Scientist: The target is ribulose-phosphate 3-epimerase from Coriobacteriales: MKIAPSLMNMGLLHVKDDIKQLDPYTDFYHVDIIDWHYVKNMCLSPQVIKEIRKVTDKPIEAHLYVDNLEEDLIDYCLQCGADIITMPSDIVGRSIHRFSKLIHVRKAKVGVFLNPSQPVSEIQQYSDVLDQLILLSVDPGFTGQDFVQGTFQKIANAKSYREKSSSDYMITVDGGCNQSNFKRLFDAGADALVLGRGLFDRNADLGTAISETYKEFTRLEAAS

The starting binder is a nanobody, numbered sequentially rather than by an antibody scheme: QVQLVESGGGMVQPGGSLRLSCAASKFTFFFYDMAWVRRAPGKGPEWVSTIISSGHHTYYADSVKGRFTISRDNAKNTLYLQMNSLKPEDTALYYCARVARLPPNPRNPILDYWGQGTQVTVSS

Folding the sequences together gives this model.
């Protein structure tokens, strides 16, 4: 499985130092951008992407919790250096093909996320334009929620549908991923994990936390 | 399931050049580090080269360093190996492989999917 650290769990005053420790083991960074309308929280701006682009060559995902999403915000995230734009599946129903074209013309990758209550069937009519499918295992916008157990079946459903179609999307799980469920997430078919508390609280030394996570994923992959 | 299809192999004289290609499908190529591995007649697999997902970092076995160049085109989902100054010792079946896990300074990547291979023969 790929490792995607969440910037939402970083202290704003030490983001650069955190990235330096994470970068040797990171596959991509996950940046939550929240508008106070999709959920009642506000988090990082696209300007944070611009700043971390200065200190890493790793892919950066702009994960948009944005209710009134239009092309201007997508274009701004791309100008800041985002490599992946992930949009709410329940917002882009009238625009997914238009936005996917914009993103792909800029040579970036298209993702959508499903909330815990949303089935994989909701993306089947446009799954061929997706580079990433994110399955939220908690309700969006806040940290510290319990992992939604139905997520394991949803991972398996997303994998099965990809095999039956011309789809190529990466299956990513976001929310409550930690040592207690890493093996089960892998066995269900997750390709990548967004890691918050399961990484940042794993060890006081962040470099040790991510290197131990890397070794654990290596053992899972070697044993399969 | 993941598909990797190699092409561009053939027969060449010592000192010649070949360019191998690998077409990737059924996964998001952009997110994966990629490798070339070769199998000479009567020998086990030998790691040749690795390129990270962004294409900004490359690694080579000592036996090919300075002669071979790995590259990728993430827009075309294609991996390349430019082989120059070929020697009879380079005669092998060359495989494109997807990296499952790459240590920070890798000589032996963990590989999860392999192509069918393309034959390279270097002889007079």

Where does it sit?

Colleague: The structures and binding effects here are model predictions, so experiments might show otherwise. CDR1 lies over strands carrying the target's K2, I84, K109 and M170, and reaches its loop residues D131 and D168. CDR3 meets the target's N-terminus, its Y25 and D27, and the helix bearing Y214 and E221. CDR2 is near target D57 and P59.

Scientist: In CDR1, the binder's Y32 rests against target K2. Should Y32->R go into the affinity-maturation round?

Colleague: No, it is predicted to undermine binding. This candidate has no reliable pose, but replacing an aromatic ring with a positive charge beside a lysine plausibly causes repulsion.

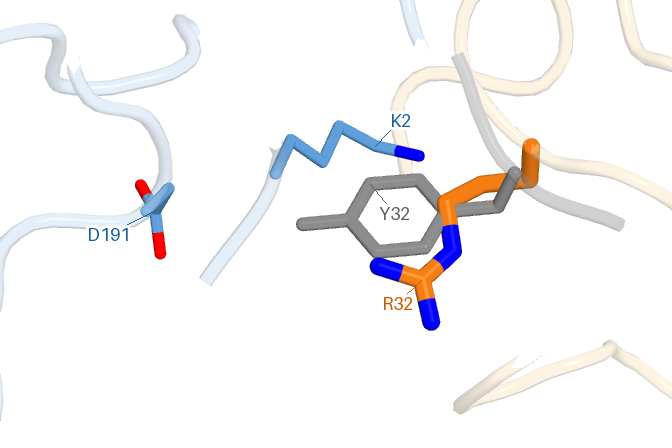
Y32->R near target K2 and D191, with the old side chain gray, the new one orange and target residues blue. In every panel, a dashed line is a polar contact in that particular model; the text counts only contacts that most of the models share.

Scientist: The binder's P104, in CDR3, contacts target Y25. Does P104->F weaken or strengthen binding?

Colleague: It weakens predicted binding, and the new contacts are uncertain. Proline may hold the loop in a useful shape, or phenylalanine may be too bulky here.

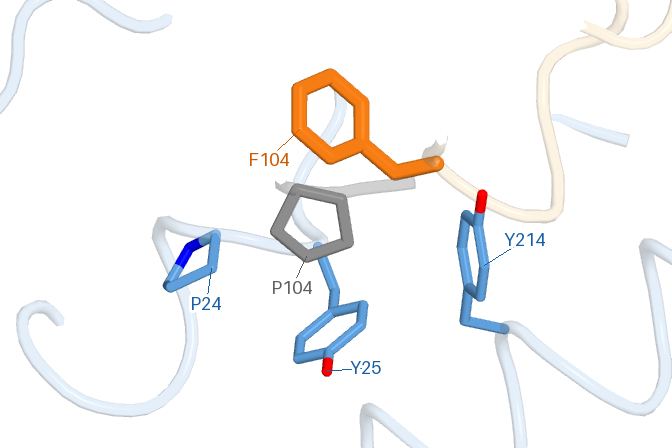
P104->F laid onto the parent's pose, with target P24, Y25 and Y214.

Scientist: The binder's T28, in CDR1, hydrogen-bonds to the backbone of target D131 and D168. Weaker or stronger with T28->H?

Colleague: Weaker, by prediction, and the binder cannot be placed with confidence. A histidine ring probably cannot reproduce the short-range bonds of threonine's hydroxyl.

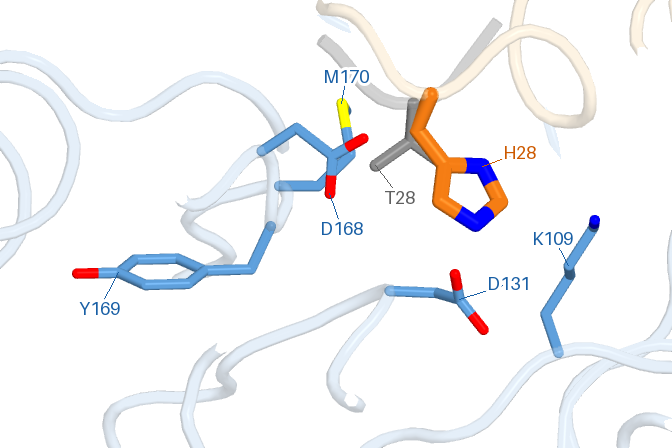
T28->H with target K109, D131, D168 and M170.

Scientist: In CDR2, the binder's S54 only grazes target D57. Is S54->N bad news for binding?

Colleague: No, the prediction is good news, and this becomes the parent sequence. N54 hydrogen-bonds to the backbone of target D57 and rests on P59, suggesting that the longer amide bridges a gap. The binder's H57 also gains a hydrogen bond to target D57. Elsewhere, binder K26 and L102 lose backbone hydrogen bonds to target D168 and Y214, respectively, and binder R101 loses contact with target T218.

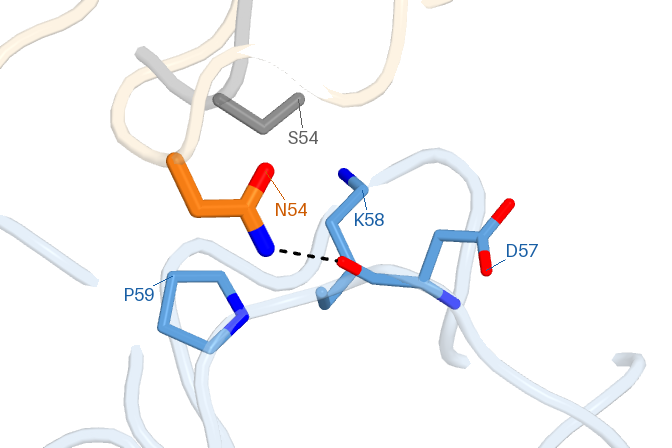
S54->N with target D57, K58 and P59.

Scientist: Nearby, the binder's H56 leans on target D57. Is the H56->R candidate a stronger or weaker binder than the parent sequence?

Colleague: Much stronger in the predictions, so R56 is carried forward with N54. It keeps the contact with target D57, lies against R53 and forms a salt bridge with D83. That bridge probably outweighs the like charge of target R53. Binder I52 and N54 gain contacts with target D57 and D83, respectively, although binder T28 loses some hydrogen bonding and F30 no longer touches target D83.

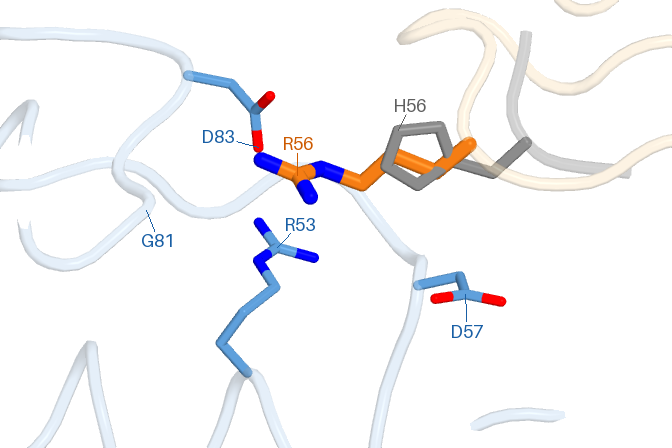
H56->R with target R53, D57, G81 and D83.

Scientist: Binder T28 still bonds to the backbone of target D168. In CDR3, R101 forms salt bridges with target D27 and E221, bonds to the M1 backbone and touches Y214. Should T28->K + R101->I go into affinity maturation?

Colleague: No, the pair is expected to undermine binding severely, and no dependable pose emerges. Isoleucine cannot form salt bridges, and lysine may be too long to replace threonine, but their shares of the loss cannot be separated.

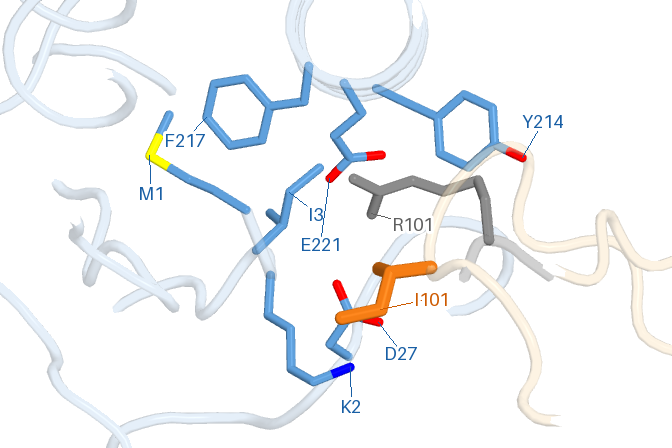
R101->I laid onto the parent's pose, with target M1, D27, Y214 and E221.

Scientist: The binder's F31, in CDR1, nestles among target I84, D131, Q132 and M170, while its backbone bonds to K2. Does F31->L weaken or strengthen binding?

Colleague: It greatly weakens modelled binding. The pose shifts, leaving leucine against target K2, F28, P59 and M170 without the backbone bond. Binder Y32 gains a hydrogen bond to target K2, but binder T28, N54 and R56 lose contacts, and R101 approaches that lysine's like charge. The phenyl ring seems to seat the whole binder.

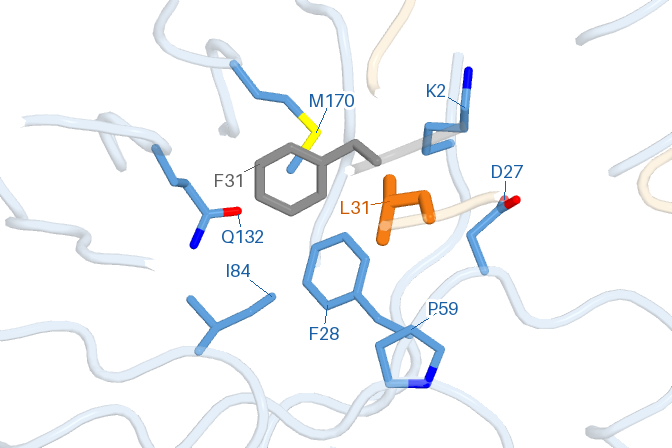
F31->L with target K2, F28, P59, I84, Q132 and M170.

Scientist: Binder F30, in CDR1, lies on target I84 and K109, while binder S53, in CDR2, just brushes target P59. Weaker or stronger with F30->I + S53->F?

Colleague: Far weaker, as computed, with no trustworthy placement. Either the lost ring at position 30 or crowding at position 53 could be responsible, or both.

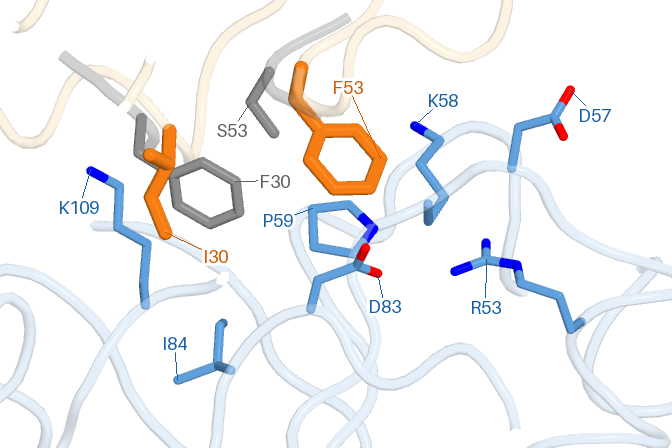
F30->I + S53->F with target D57, P59, D83, I84 and K109.

Scientist: Back to binder Y32, against target K2. Is Y32->F bad news?

Colleague: Neither good nor bad: predicted binding is about the same, and the parent sequence keeps tyrosine. Phenylalanine also rests on target K2. Taken with the arginine candidate, this suggests that the ring matters and the hydroxyl is dispensable.

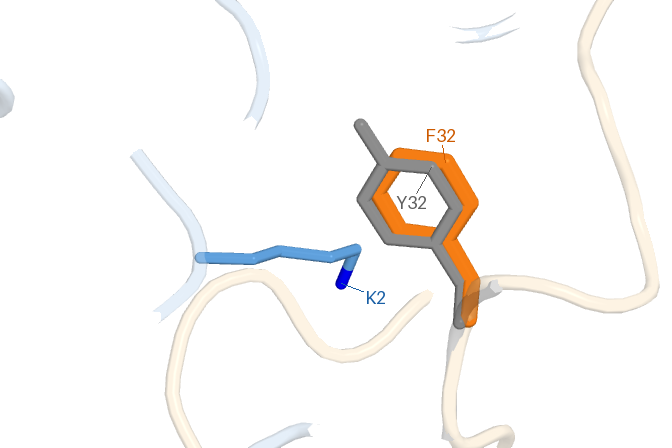
Y32->F with target K2.

Scientist: Binder F30 covers target I84 and K109, and I110 in CDR3 hardly reaches target T218. Is F30->V + I110->L stronger or weaker than the parent sequence?

Colleague: Weaker, according to the predictions. V30 retains target K109 but loses I84, while L110 remains marginal against target T218. Valine's shorter reach is the likelier cause, though neither mutation appears alone.

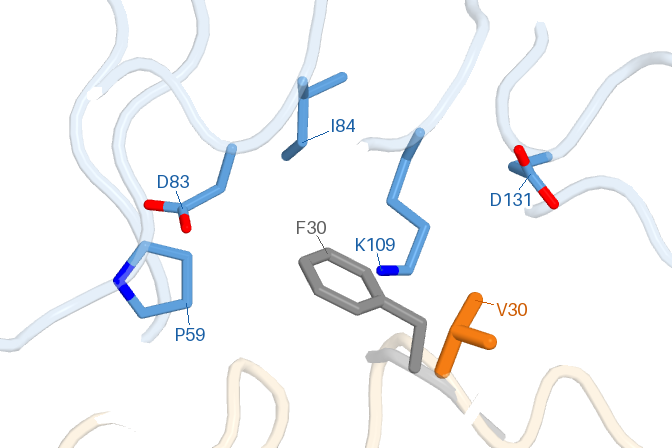
F30->V with target P59, D83, I84 and K109.

Scientist: Take binder F30 again, on target I84 and K109, together with binder R101, which bridges target D27 and E221. Should F30->E + R101->H go forward?

Colleague: No, it is predicted to damage binding badly, and the pose is unresolved. Glutamate may put a charge against the target's hydrophobic I84, while the shorter, mostly neutral histidine probably cannot maintain the salt bridges. Either could dominate.

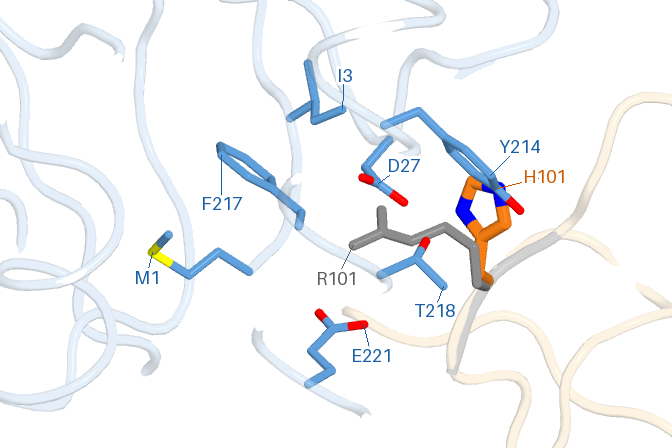
R101->H laid onto the parent's pose, with target M1, D27, Y214 and E221.

Scientist: Binder H57, in CDR2, touches and hydrogen-bonds to target D57. Binder L102, in CDR3, skims target P24 and Y214. Does H57->S + L102->S weaken or strengthen binding?

Colleague: It strengthens predicted binding, and both serines join the parent sequence. S57 preserves the hydrogen bond, while S102 contacts target D27 and bonds to it through its own backbone. Binder R101 loses its salt bridge to target D27 but settles against M1, K2 and F217. A smaller residue may let CDR3 fit more closely, but the credit belongs to the pair.

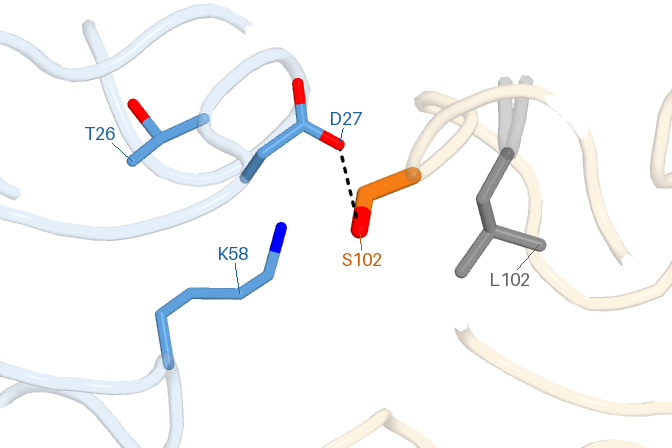
L102->S with target T26, D27 and K58.

Scientist: Binder F31 now contacts target K2, I84, D131, Q132 and M170. Weaker or stronger with F31->H?

Colleague: Much weaker, as modelled. Histidine keeps the backbone bond to target K2 and adds a hydrogen bond to the D131 backbone, but of its packing partners only M170 remains. Since leucine also fares poorly, this spot seems to need a side chain that is both aromatic and hydrophobic.

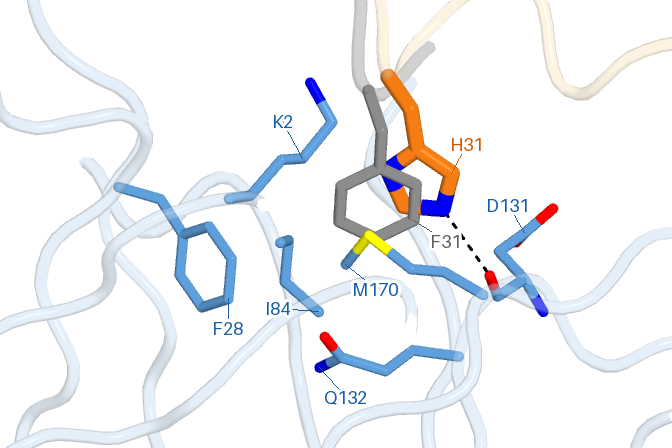
F31->H with target K2, I84, D131, Q132 and M170.

Scientist: Binder F30 sits on target I84 and K109, and P103 in CDR3 scarcely meets target P24 and Y214. Is F30->E + P103->F bad news?

Colleague: Yes, very bad news for predicted binding, with no credible pose to inspect. Both candidates containing E30 fare very poorly, which casts suspicion on it, but replacing proline could also distort CDR3.

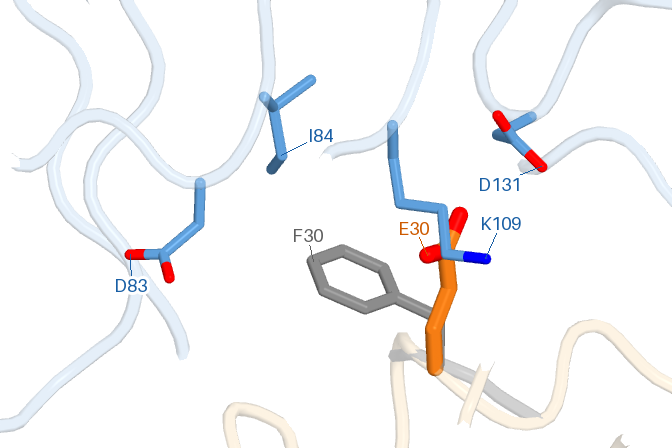
F30->E laid onto the parent's pose, with target D83, I84, K109 and D131.

Scientist: Binder N54 now hydrogen-bonds to target D83 and the D57 backbone, and touches P59. Is N54->E stronger or weaker than the parent sequence?

Colleague: It is expected to be far weaker. Glutamate still touches target P59 and D83, but loses both hydrogen bonds and brings its negative charge close to D83. Binder F30 gains contact with target P59, while binder I52 loses target D57. Asparagine probably suits this position because it is a neutral hydrogen-bond donor with more reach than serine.

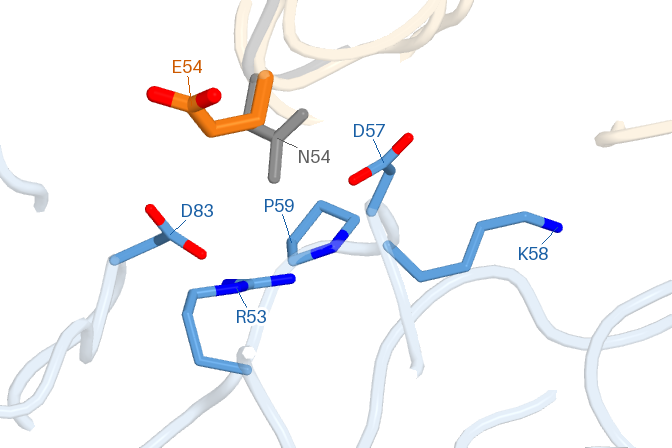
N54->E with target R53, D57, P59 and D83.

Scientist: Which candidate is best overall?

Colleague: The one carrying S54->N + H56->R + H57->S + L102->S, predicted to bind far better than the start and with a confidently modelled interface: QVQLVESGGGMVQPGGSLRLSCAASKFTFFFYDMAWVRRAPGKGPEWVSTIISNGRSTYYADSVKGRFTISRDNAKNTLYLQMNSLKPEDTALYYCARVARSPPNPRNPILDYWGQGTQVTVSS

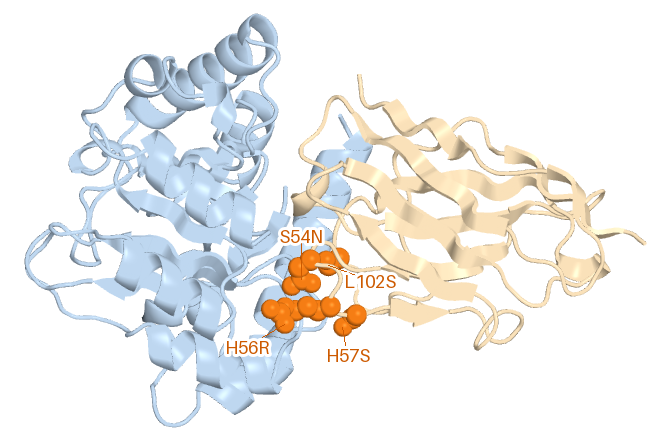
The final complex, with the target pale blue, the binder pale orange and side chains that differ from the start as orange spheres.

Scientist: What does this target want from a binder?

Colleague: In CDR1, the predictions favor phenylalanine at 31 against target I84 and M170, tyrosine or phenylalanine at 32 against target K2, and threonine at 28 for bonding to the target's backbone. In CDR2, they favor hydrogen-bond donors and positive charge, especially N54 and R56, facing the target's acidic D57 and D83. They also favor proline at binder position 104, and serines at 57 and 102 as a pair. The binder's F30 ring and long, charged R101 look worth keeping, though that evidence comes only from paired mutations.

On the binder, the predictions argue against a negative charge near target D83, a positive charge at 32, bulky rings at 28 or 104, and trading F31's broad packing for a smaller or more polar side chain.